Engineer: The target is an IS110 family transposase from Actinomycetes, possibly just one domain of it, and the binder is a nanobody.

Target sequence: MEIVYPRVAAIDVHKKQVTVAIRTPGERAGQRRQQVRKLPTYHRSLREMAAWLVEQGVTHVAMEATGIYWKPVFHALSETDAGPLRP

Starting nanobody: QVQLVESGGGLVQAGGSLRLSCAASGSTFSAYDIGWYRQAPGKQREVVATSDRGGRTNYADSVKGRFTISRDNDKNTVDLQMNNLKPEDTADYYCRAMRVLRPGFFSFYWGQGTQVTVSS

Predicted starting complex, target first:
């Protein structure tokens, strides 16, 4: 069974760039709205992205990254400078 | 699915204490990493304290020794005890529940916030 979440983000992480796509309900019933942003992979941009996801009410995030480049993105989403999340 | 409600905010004089509480409905906190976050006017939301589902806690440097996060799985709450409050602690305080559903897939739920004002 596939669960459909109404407010989701997909994040594609590269060394220098992150592509974020948000899908949310549209203005009419059954419609979906998609917004896409590309951001440089540095601290301020990632924090602004995280704020954007909060503003858009995103509750579920799918992230795809090669190697270790996911870590700064995940930390920005978590705002966990106080400690790392468990694997 | 998961609803979070914060309470306990208010006006307090510098040096005072407040205890914030985050109550969950729709699910139990035992499956979630929980955190308290704050946002002062014109600033970005920042982490204050976290409690992972294994019981490990972490604190922002600015609150270490003054704030304590605690879970009560029986009451399905996560509290933030704030002591020796300073005017710079003035902010909206938010509870967040986060869970990794599978590698690369996460859920986040936020409460509406509770306002804390610390007067000098």
């Amino acid at each position: 069974m596939e669960i459909v979440y109404p407010r989701v983000a997909a994040i594609d992480v590269h060394k220098k760039q992150v592509t974020v796509a948000i899908r949310t309900p549209g203005e009419r019933a059954g419609q979906r709205r998609q917004q896409v942003r590309k951001l440089p992979t540095y601290h301020r941009s990632l924090r602004e992205m995280a704020a954007w996801l909060v503003e858009q009410g995103v509750t579920h995030v799918a992230m795809e990254a090669t190697g270790i480049y996911w870590k700064p993105v995940f930390h920005a989403l978590s705002e966990t400078d106080a400690g790392p999340l468990r694997p | 699915q998961v609803q979070l409600v914060e309470s306990g905010g208010g006006l307090v004089q510098a040096g005072g204490s407040l205890r914030l509480s985050c109550a969950a409905s729709g699910s139990t906190f035992s499956a979630y990493d929980i955190g308290w976050y704050r946002q002062a006017p014109g600033k970005q939301r920042e982490v204050v304290a976290t409690s992972d589902r294994g019981g490990r806690t972490n604190y922002a440097d600015s609150v270490k020794g003054r704030f304590t996060i605690s879970r009560d799985n029986d009451k399905n709450t996560v509290d933030l005890q704030m002591n020796n409050l300073k005017p710079e602690d003035t902010a909206d305080y938010y509870c967040r529940a986060m869970r990794v559903l599978r590698p690369g897939f996460f859920s986040f739920y936020w409460g509406q916030g509770t306002q804390v004002t610390v007067s000098s």

Where is the site?

Analyst: It covers the target strand from His60 to Met63, the helix bearing Phe74, Leu77 and Ser78, and the neighbouring loops. Numbering runs sequentially along each chain, with no antibody scheme. Every structure and binding outcome here comes from computation, and none is measured.

Engineer: Briefly: binder Phe108 to Tyr, and predicted binding?

Analyst: Impairs it badly. Phe108, in CDR3, makes a backbone hydrogen bond with target Thr59 and rests against Val61 and Leu77. With Tyr, no reliable pose emerges. That greasy patch may have no room or partner for a hydroxyl.

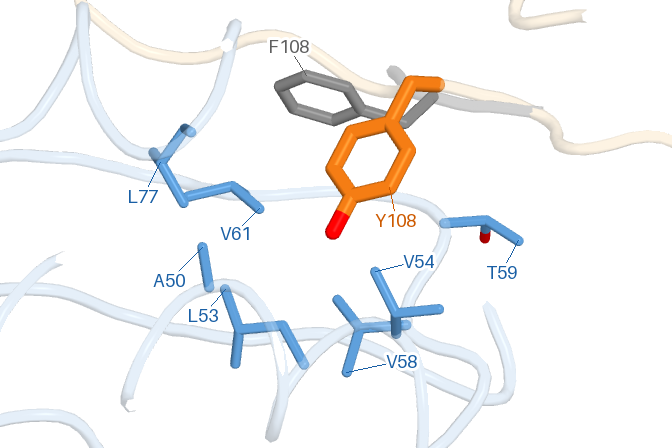
Phe108 to Tyr, overlaid on the earlier pose near target Thr59, Val61 and Leu77, with the old side chain gray, the new one orange and target residues blue. Throughout, dashed lines are the polar contacts of just the one model drawn; a bond that most other predictions lack is treated as absent in the text.

Engineer: What happens to binding if we go with Phe106 to Tyr, also in CDR3?

Analyst: It is predicted to get much weaker. Phe106 pairs its backbone with target Val61 and lays its ring against Val61, Met63 and Phe74. The Tyr candidate has no convincing pose, so perhaps this arrangement cannot accommodate the hydroxyl. We keep the starting design.

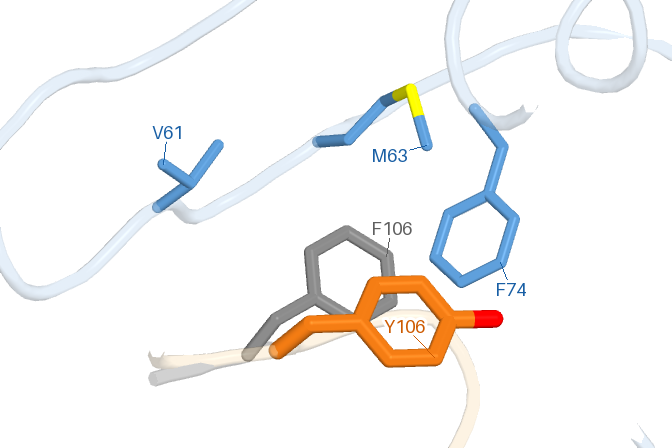
Phe106 to Tyr, overlaid on the earlier pose beside target Val61, Met63 and Phe74.

Engineer: Does Asp33 to Leu, in CDR1, weaken or strengthen binding?

Analyst: Strengthens it greatly, by prediction. Asp33 has no steady contact, and Leu only grazes target Ser78 and Thr80, but the pose shifts. Binder Met98 now meets target Phe74 and Leu77, while binder Gln44 loses its hydrogen bond to target Arg47 and binder Tyr109 leaves Thr59. Removing a charge probably lets the nanobody settle against the hydrophobic helix face. This becomes the best design so far.

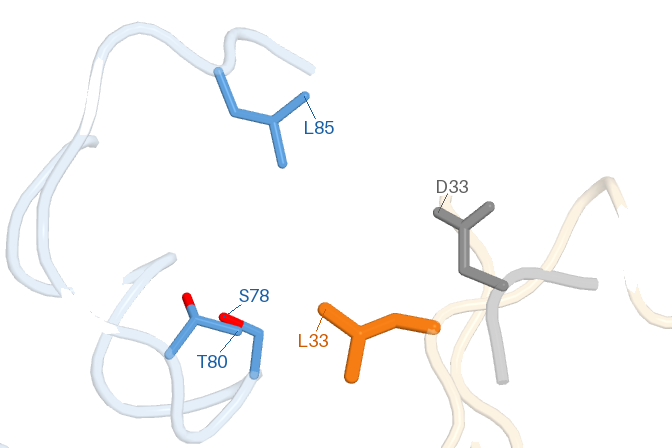
Asp33 to Leu, with target Ser78, Thr80 and Leu85.

Engineer: With Leu33 in place, up, down, or flat: binding after Phe106 to Tyr?

Analyst: Up, in the model. Both rings touch target Val61, Met63, Phe74 and Leu77, and both residues make the backbone bond to Val61, so the contacts don't explain the gain. The shifted pose may be what lets this same replacement fit now. Tyr106 is carried forward.

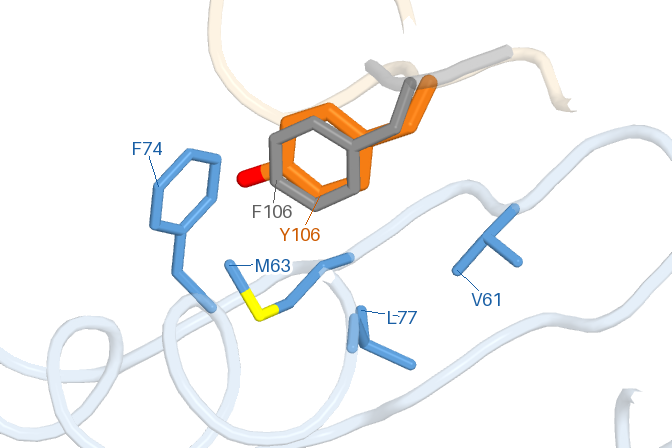
Phe106 to Tyr, with target Val61, Met63, Phe74 and Leu77.

Engineer: Is the Phe105 to Leu candidate worth pursuing for binding?

Analyst: Not for binding; the prediction is about unchanged. Phe105, in CDR3, lies across target His60, Val61 and Ala62, whereas Leu reaches only Ala62. The ring's extra coverage apparently adds little. Phe105 stays.

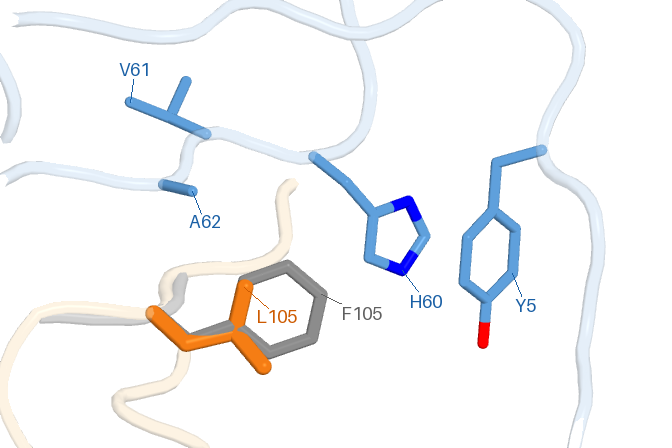
Phe105 to Leu, with target Tyr5, His60, Val61 and Ala62.

Engineer: Briefly: Thr50 to Tyr, in CDR2, and predicted binding?

Analyst: Impairs it. Thr50 sits against target Glu79 and hydrogen bonds to its backbone. Tyr gives up both for contact with Thr80. Binder Leu33 also gains Thr80 and binder Phe108 gains Leu77, but that doesn't compensate. The ring is probably too bulky to nestle beside Glu79.

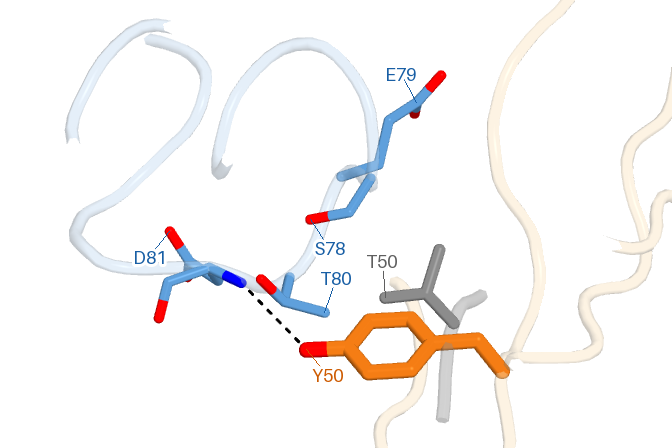
Thr50 to Tyr, with target Ser78, Glu79, Thr80 and Asp81.

Engineer: What happens to binding if we go with Ser107 to Leu?

Analyst: Modelled binding gets far weaker. Ser107 touches target His60, in the middle of the CDR3 stretch that pairs with the strand. The Leu candidate adopts a different pose, with that side chain against Met63 and Trp70. A larger, greasy group here may disrupt the strand pairing.

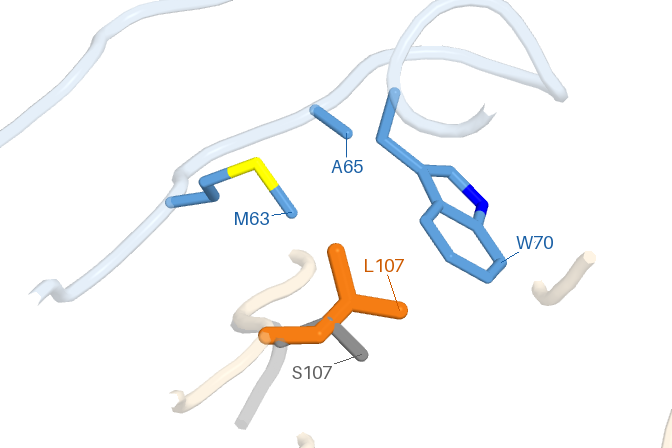
Ser107 to Leu, with the old binder overlaid on the new pose near target Met63, Ala65 and Trp70.

Engineer: Does Asn58 to Tyr, in CDR2, weaken or strengthen binding?

Analyst: Neither; the prediction is steady. Asn58 just brushes target Glu79, Thr80 and Asp81, and Tyr makes fuller contact with Thr80 and Asp81. Covering this polar loop with a ring seems to earn little, so Asn58 remains.

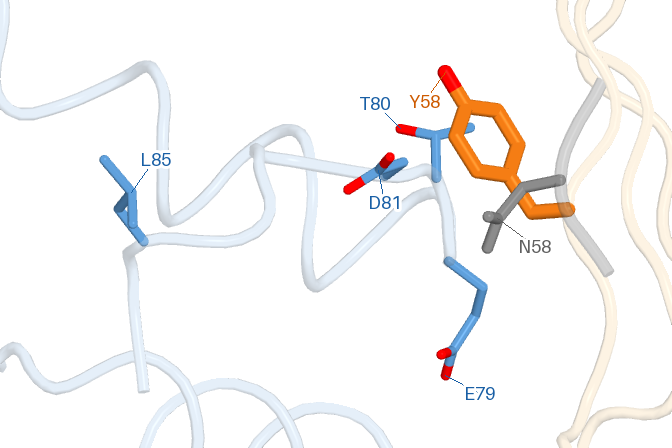
Asn58 to Tyr, with target Glu79, Thr80, Asp81 and Leu85.

Engineer: Up, down, or flat: binding after Gly104 to Arg, in CDR3?

Analyst: Down, as computed. Arg keeps glycine's backbone bond to target Met63, leans on Met63 and Trp70, and hydrogen bonds to the Ala65 backbone. Binder Arg96 also gains a bond to the Ser78 backbone. Those additions don't explain a loss. Possibly the loop needs glycine's flexibility, or partly burying a charge costs too much.

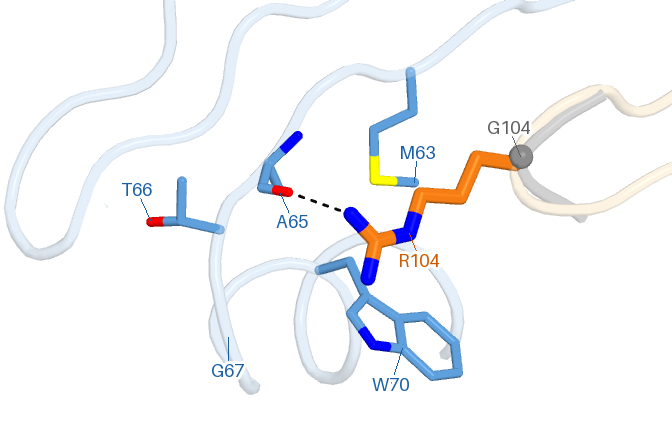
Gly104 to Arg, with target Met63, Ala65 and Trp70.

Engineer: Is the Val100 to Thr candidate worth pursuing for binding?

Analyst: Not for binding, which is expected to stay about level. Val100, in CDR3, rests on target Phe74. Thr has a similar shape but is more polar and hardly reaches that ring, while binder Leu33 gains contact with Ser78. The Val100 contact looks peripheral, and we leave it as it is.

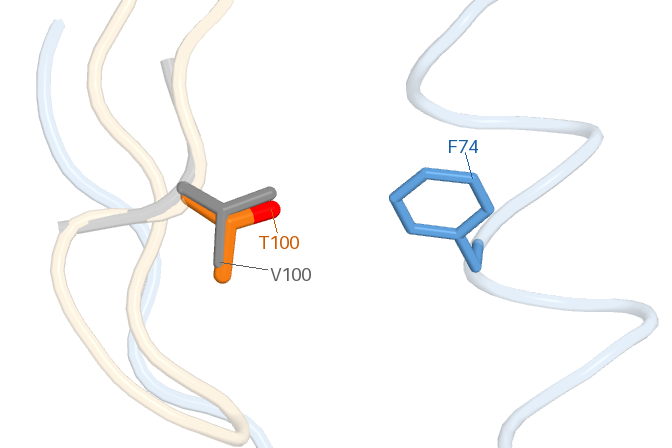
Val100 to Thr, beside target Phe74.

Engineer: Briefly: Arg96 to Trp, and predicted binding?

Analyst: Impairs it severely. Arg96, at the base of CDR3, hydrogen bonds to the backbone of target Leu77. With Trp, no dependable pose is found. Arginine's long, flexible donor suits the exposed carbonyls at a helix end, and a rigid, bulky ring probably can't take over that job.

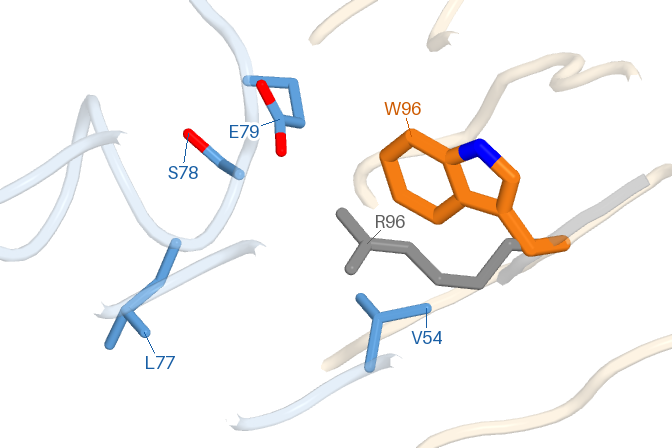
Arg96 to Trp, overlaid on the earlier pose near target Val54, Leu77, Ser78 and Glu79.

Engineer: What happens to binding if we go with Tyr106 to Ala?

Analyst: It gets much weaker in the prediction. The backbone bond to target Val61 survives, but the side-chain packing on Val61, Met63, Phe74 and Leu77 goes, and Ala touches Leu85 instead. The pose shifts: binder Thr50 loses Glu79 and binder Met98 loses Leu77, though binder Tyr37 gains a bond to the Ser78 backbone. The ring appears to anchor the binder between strand and helix.

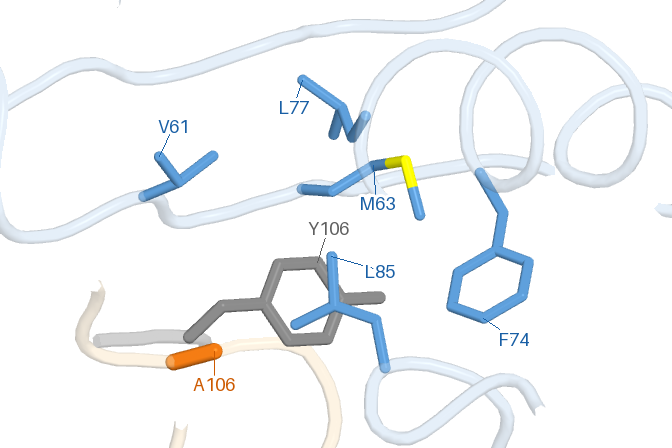
Tyr106 to Ala, with target Val61, Met63, Phe74, Leu77 and Leu85.

Engineer: Does Met98 to Thr, in CDR3, weaken or strengthen binding?

Analyst: Weakens it sharply, according to the model. Met98 spreads over target Phe74, Leu77 and Ser78, and the Thr candidate yields no trustworthy pose. A short, polar, branched side chain likely can't cover the helix face as flexible methionine does.

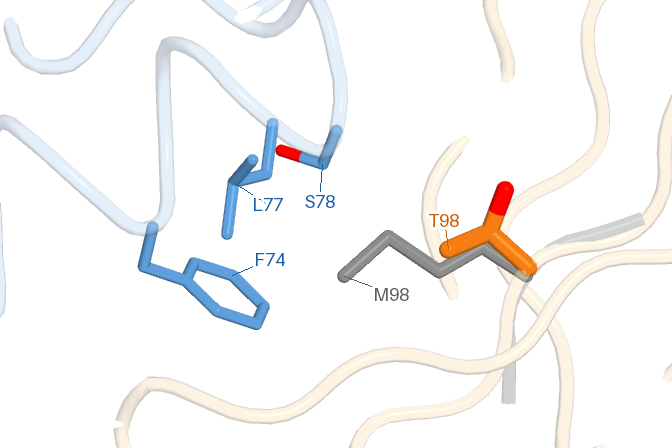
Met98 to Thr, overlaid on the earlier pose beside target Phe74, Leu77 and Ser78.

Engineer: Up, down, or flat: binding after Thr50 to Ala?

Analyst: Up, by prediction. Ala loses the hydrogen bond to the target Glu79 backbone but still sits against that residue. Binder Tyr37, in the framework, gains a hydrogen bond to Glu79, and binder Leu33 gains contact with Ser78. Given the Tyr result at position 50, a small side chain seems to let the loop seat better. Ala50 joins Leu33 and Tyr106 in the best design so far.

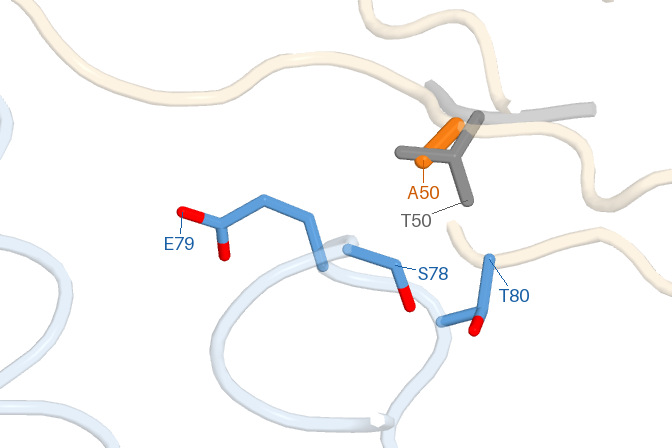
Thr50 to Ala, with target Ser78, Glu79 and Thr80.

Engineer: Is the Leu33 to Gln candidate worth pursuing for binding?

Analyst: No, it is predicted to bind far worse. Leu33 by now lies against target Phe74 and Ser78, whereas Gln holds no stable contact. The pose shifts, and binder Tyr37, Ala50 and Asn58 all lose their hold on Glu79. They aren't rescued by new contacts from Tyr37 to the Ser78 backbone, binder Val47 to Thr80, and Asn58 to Leu85. Since neutral Gln fares poorly, as Asp does, the position seems to need hydrophobicity beyond mere absence of charge.

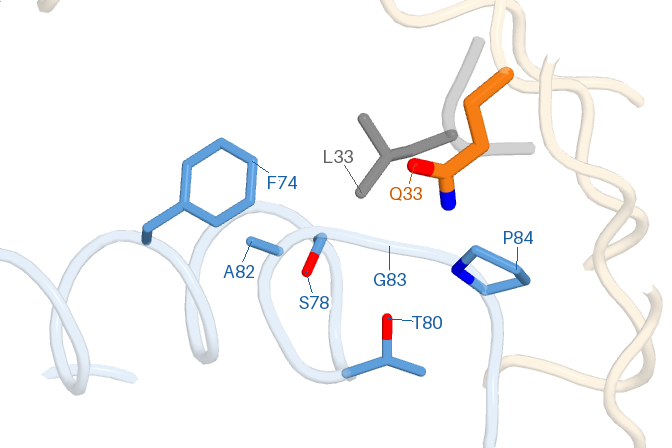
Leu33 to Gln, with target Phe74, Ser78 and Thr80.

Engineer: Briefly: Tyr106 back to Phe, now with Ala50 present, and predicted binding?

Analyst: No real effect. Phe keeps the backbone bond to target Val61 and the packing on Val61, Met63, Phe74 and Leu77, while binder Phe105 picks up target Tyr5. The ring seems to be what counts, with the hydroxyl's value depending on the rest of the design. Tyr106 is retained.

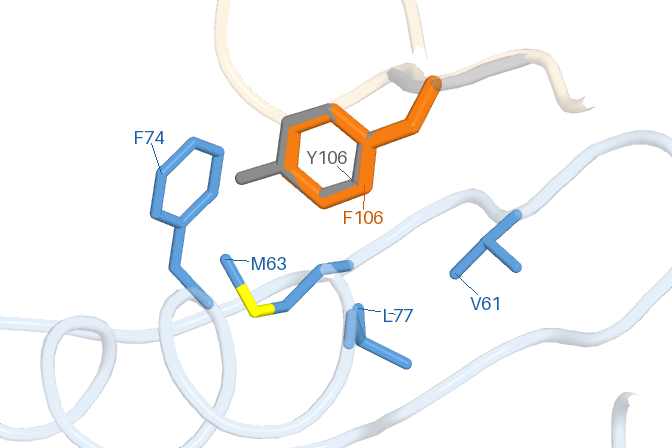
Tyr106 to Phe, with target Val61, Met63, Phe74 and Leu77.

Engineer: What happens to binding if we go with Phe108 to His?

Analyst: It is expected to get far weaker. Phe108 here lies against target Thr59 and Val61 and keeps its backbone bond to Thr59. His leaves the model without a credible pose. Like Tyr, it brings polar atoms to this spot, which suggests a need for a wholly nonpolar side chain.

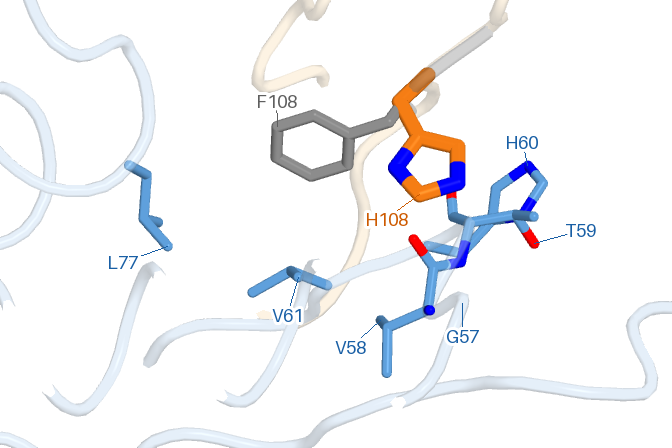
Phe108 to His, overlaid on the earlier pose near target Thr59, Val61 and Leu77.

Engineer: Does Asn58 to Arg weaken or strengthen binding?

Analyst: Weakens it greatly, as modelled. In this design Asn58 hydrogen bonds to the target Glu79 backbone. Arg touches Ala82 instead and forms no salt bridge with the nearby acidic residues. Binder Leu33 loses Ser78 and Ala50 loses Glu79, although Arg96 gains a bond to the Ser78 backbone. Tyr is tolerated here in the Thr50 design, so bulk alone is a doubtful explanation; the charge or the lost bond may unsettle the loop.

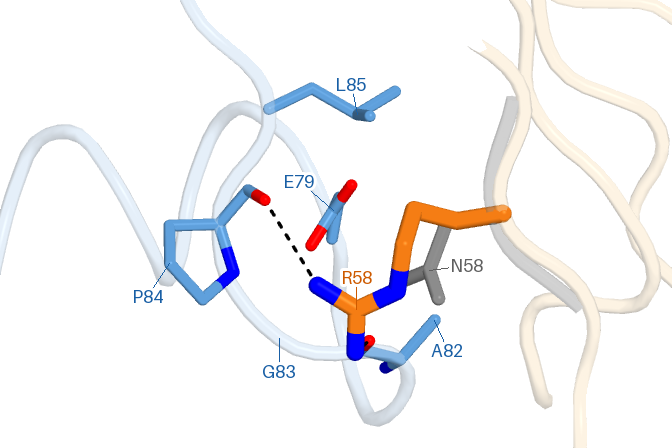
Asn58 to Arg, with the old binder overlaid on the new pose near target Glu79, Ala82 and Leu85.

Engineer: Which design comes out best overall?

Analyst: The one carrying Asp33 to Leu, Thr50 to Ala and Phe106 to Tyr. It is predicted to bind far better than the start, with a confidently modelled interface.

Final nanobody: QVQLVESGGGLVQAGGSLRLSCAASGSTFSAYLIGWYRQAPGKQREVVAASDRGGRTNYADSVKGRFTISRDNDKNTVDLQMNNLKPEDTADYYCRAMRVLRPGFYSFYWGQGTQVTVSS

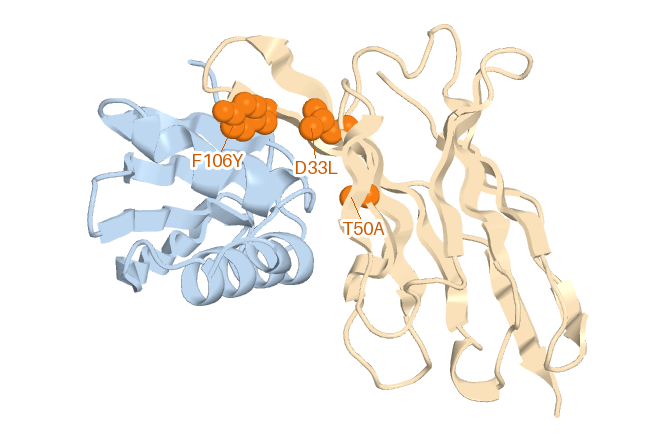
The whole final complex, with the target pale blue, the binder pale orange and the side chains that differ from the start as orange spheres.

Engineer: So what does this target want from a binder?

Analyst: The predictions favor a CDR3 that runs along the target strand, with binder positions 104, 106 and 108 making backbone bonds to Met63, Val61 and Thr59. That stretch does best with Gly at 104, an aromatic ring at 106, small Ser at 107 and Phe at 108. Against the helix, they favor hydrophobic Leu33 and Met98 over target Phe74 and Ser78, with Arg96 bonding to the Leu77 backbone. Beside target Glu79, they favor small Ala50, flanked by hydrogen bonds from binder Tyr37 and Asn58. Positions 100 and 105 tolerate modest changes.

They disfavor polar side chains at 33, 98 and 108, losing the ring at 106, added bulk at 50, 96 and 107, and Arg at 58 or 104. Extra contacts alone don't ensure a predicted gain, and a replacement's effect can reverse once the pose shifts.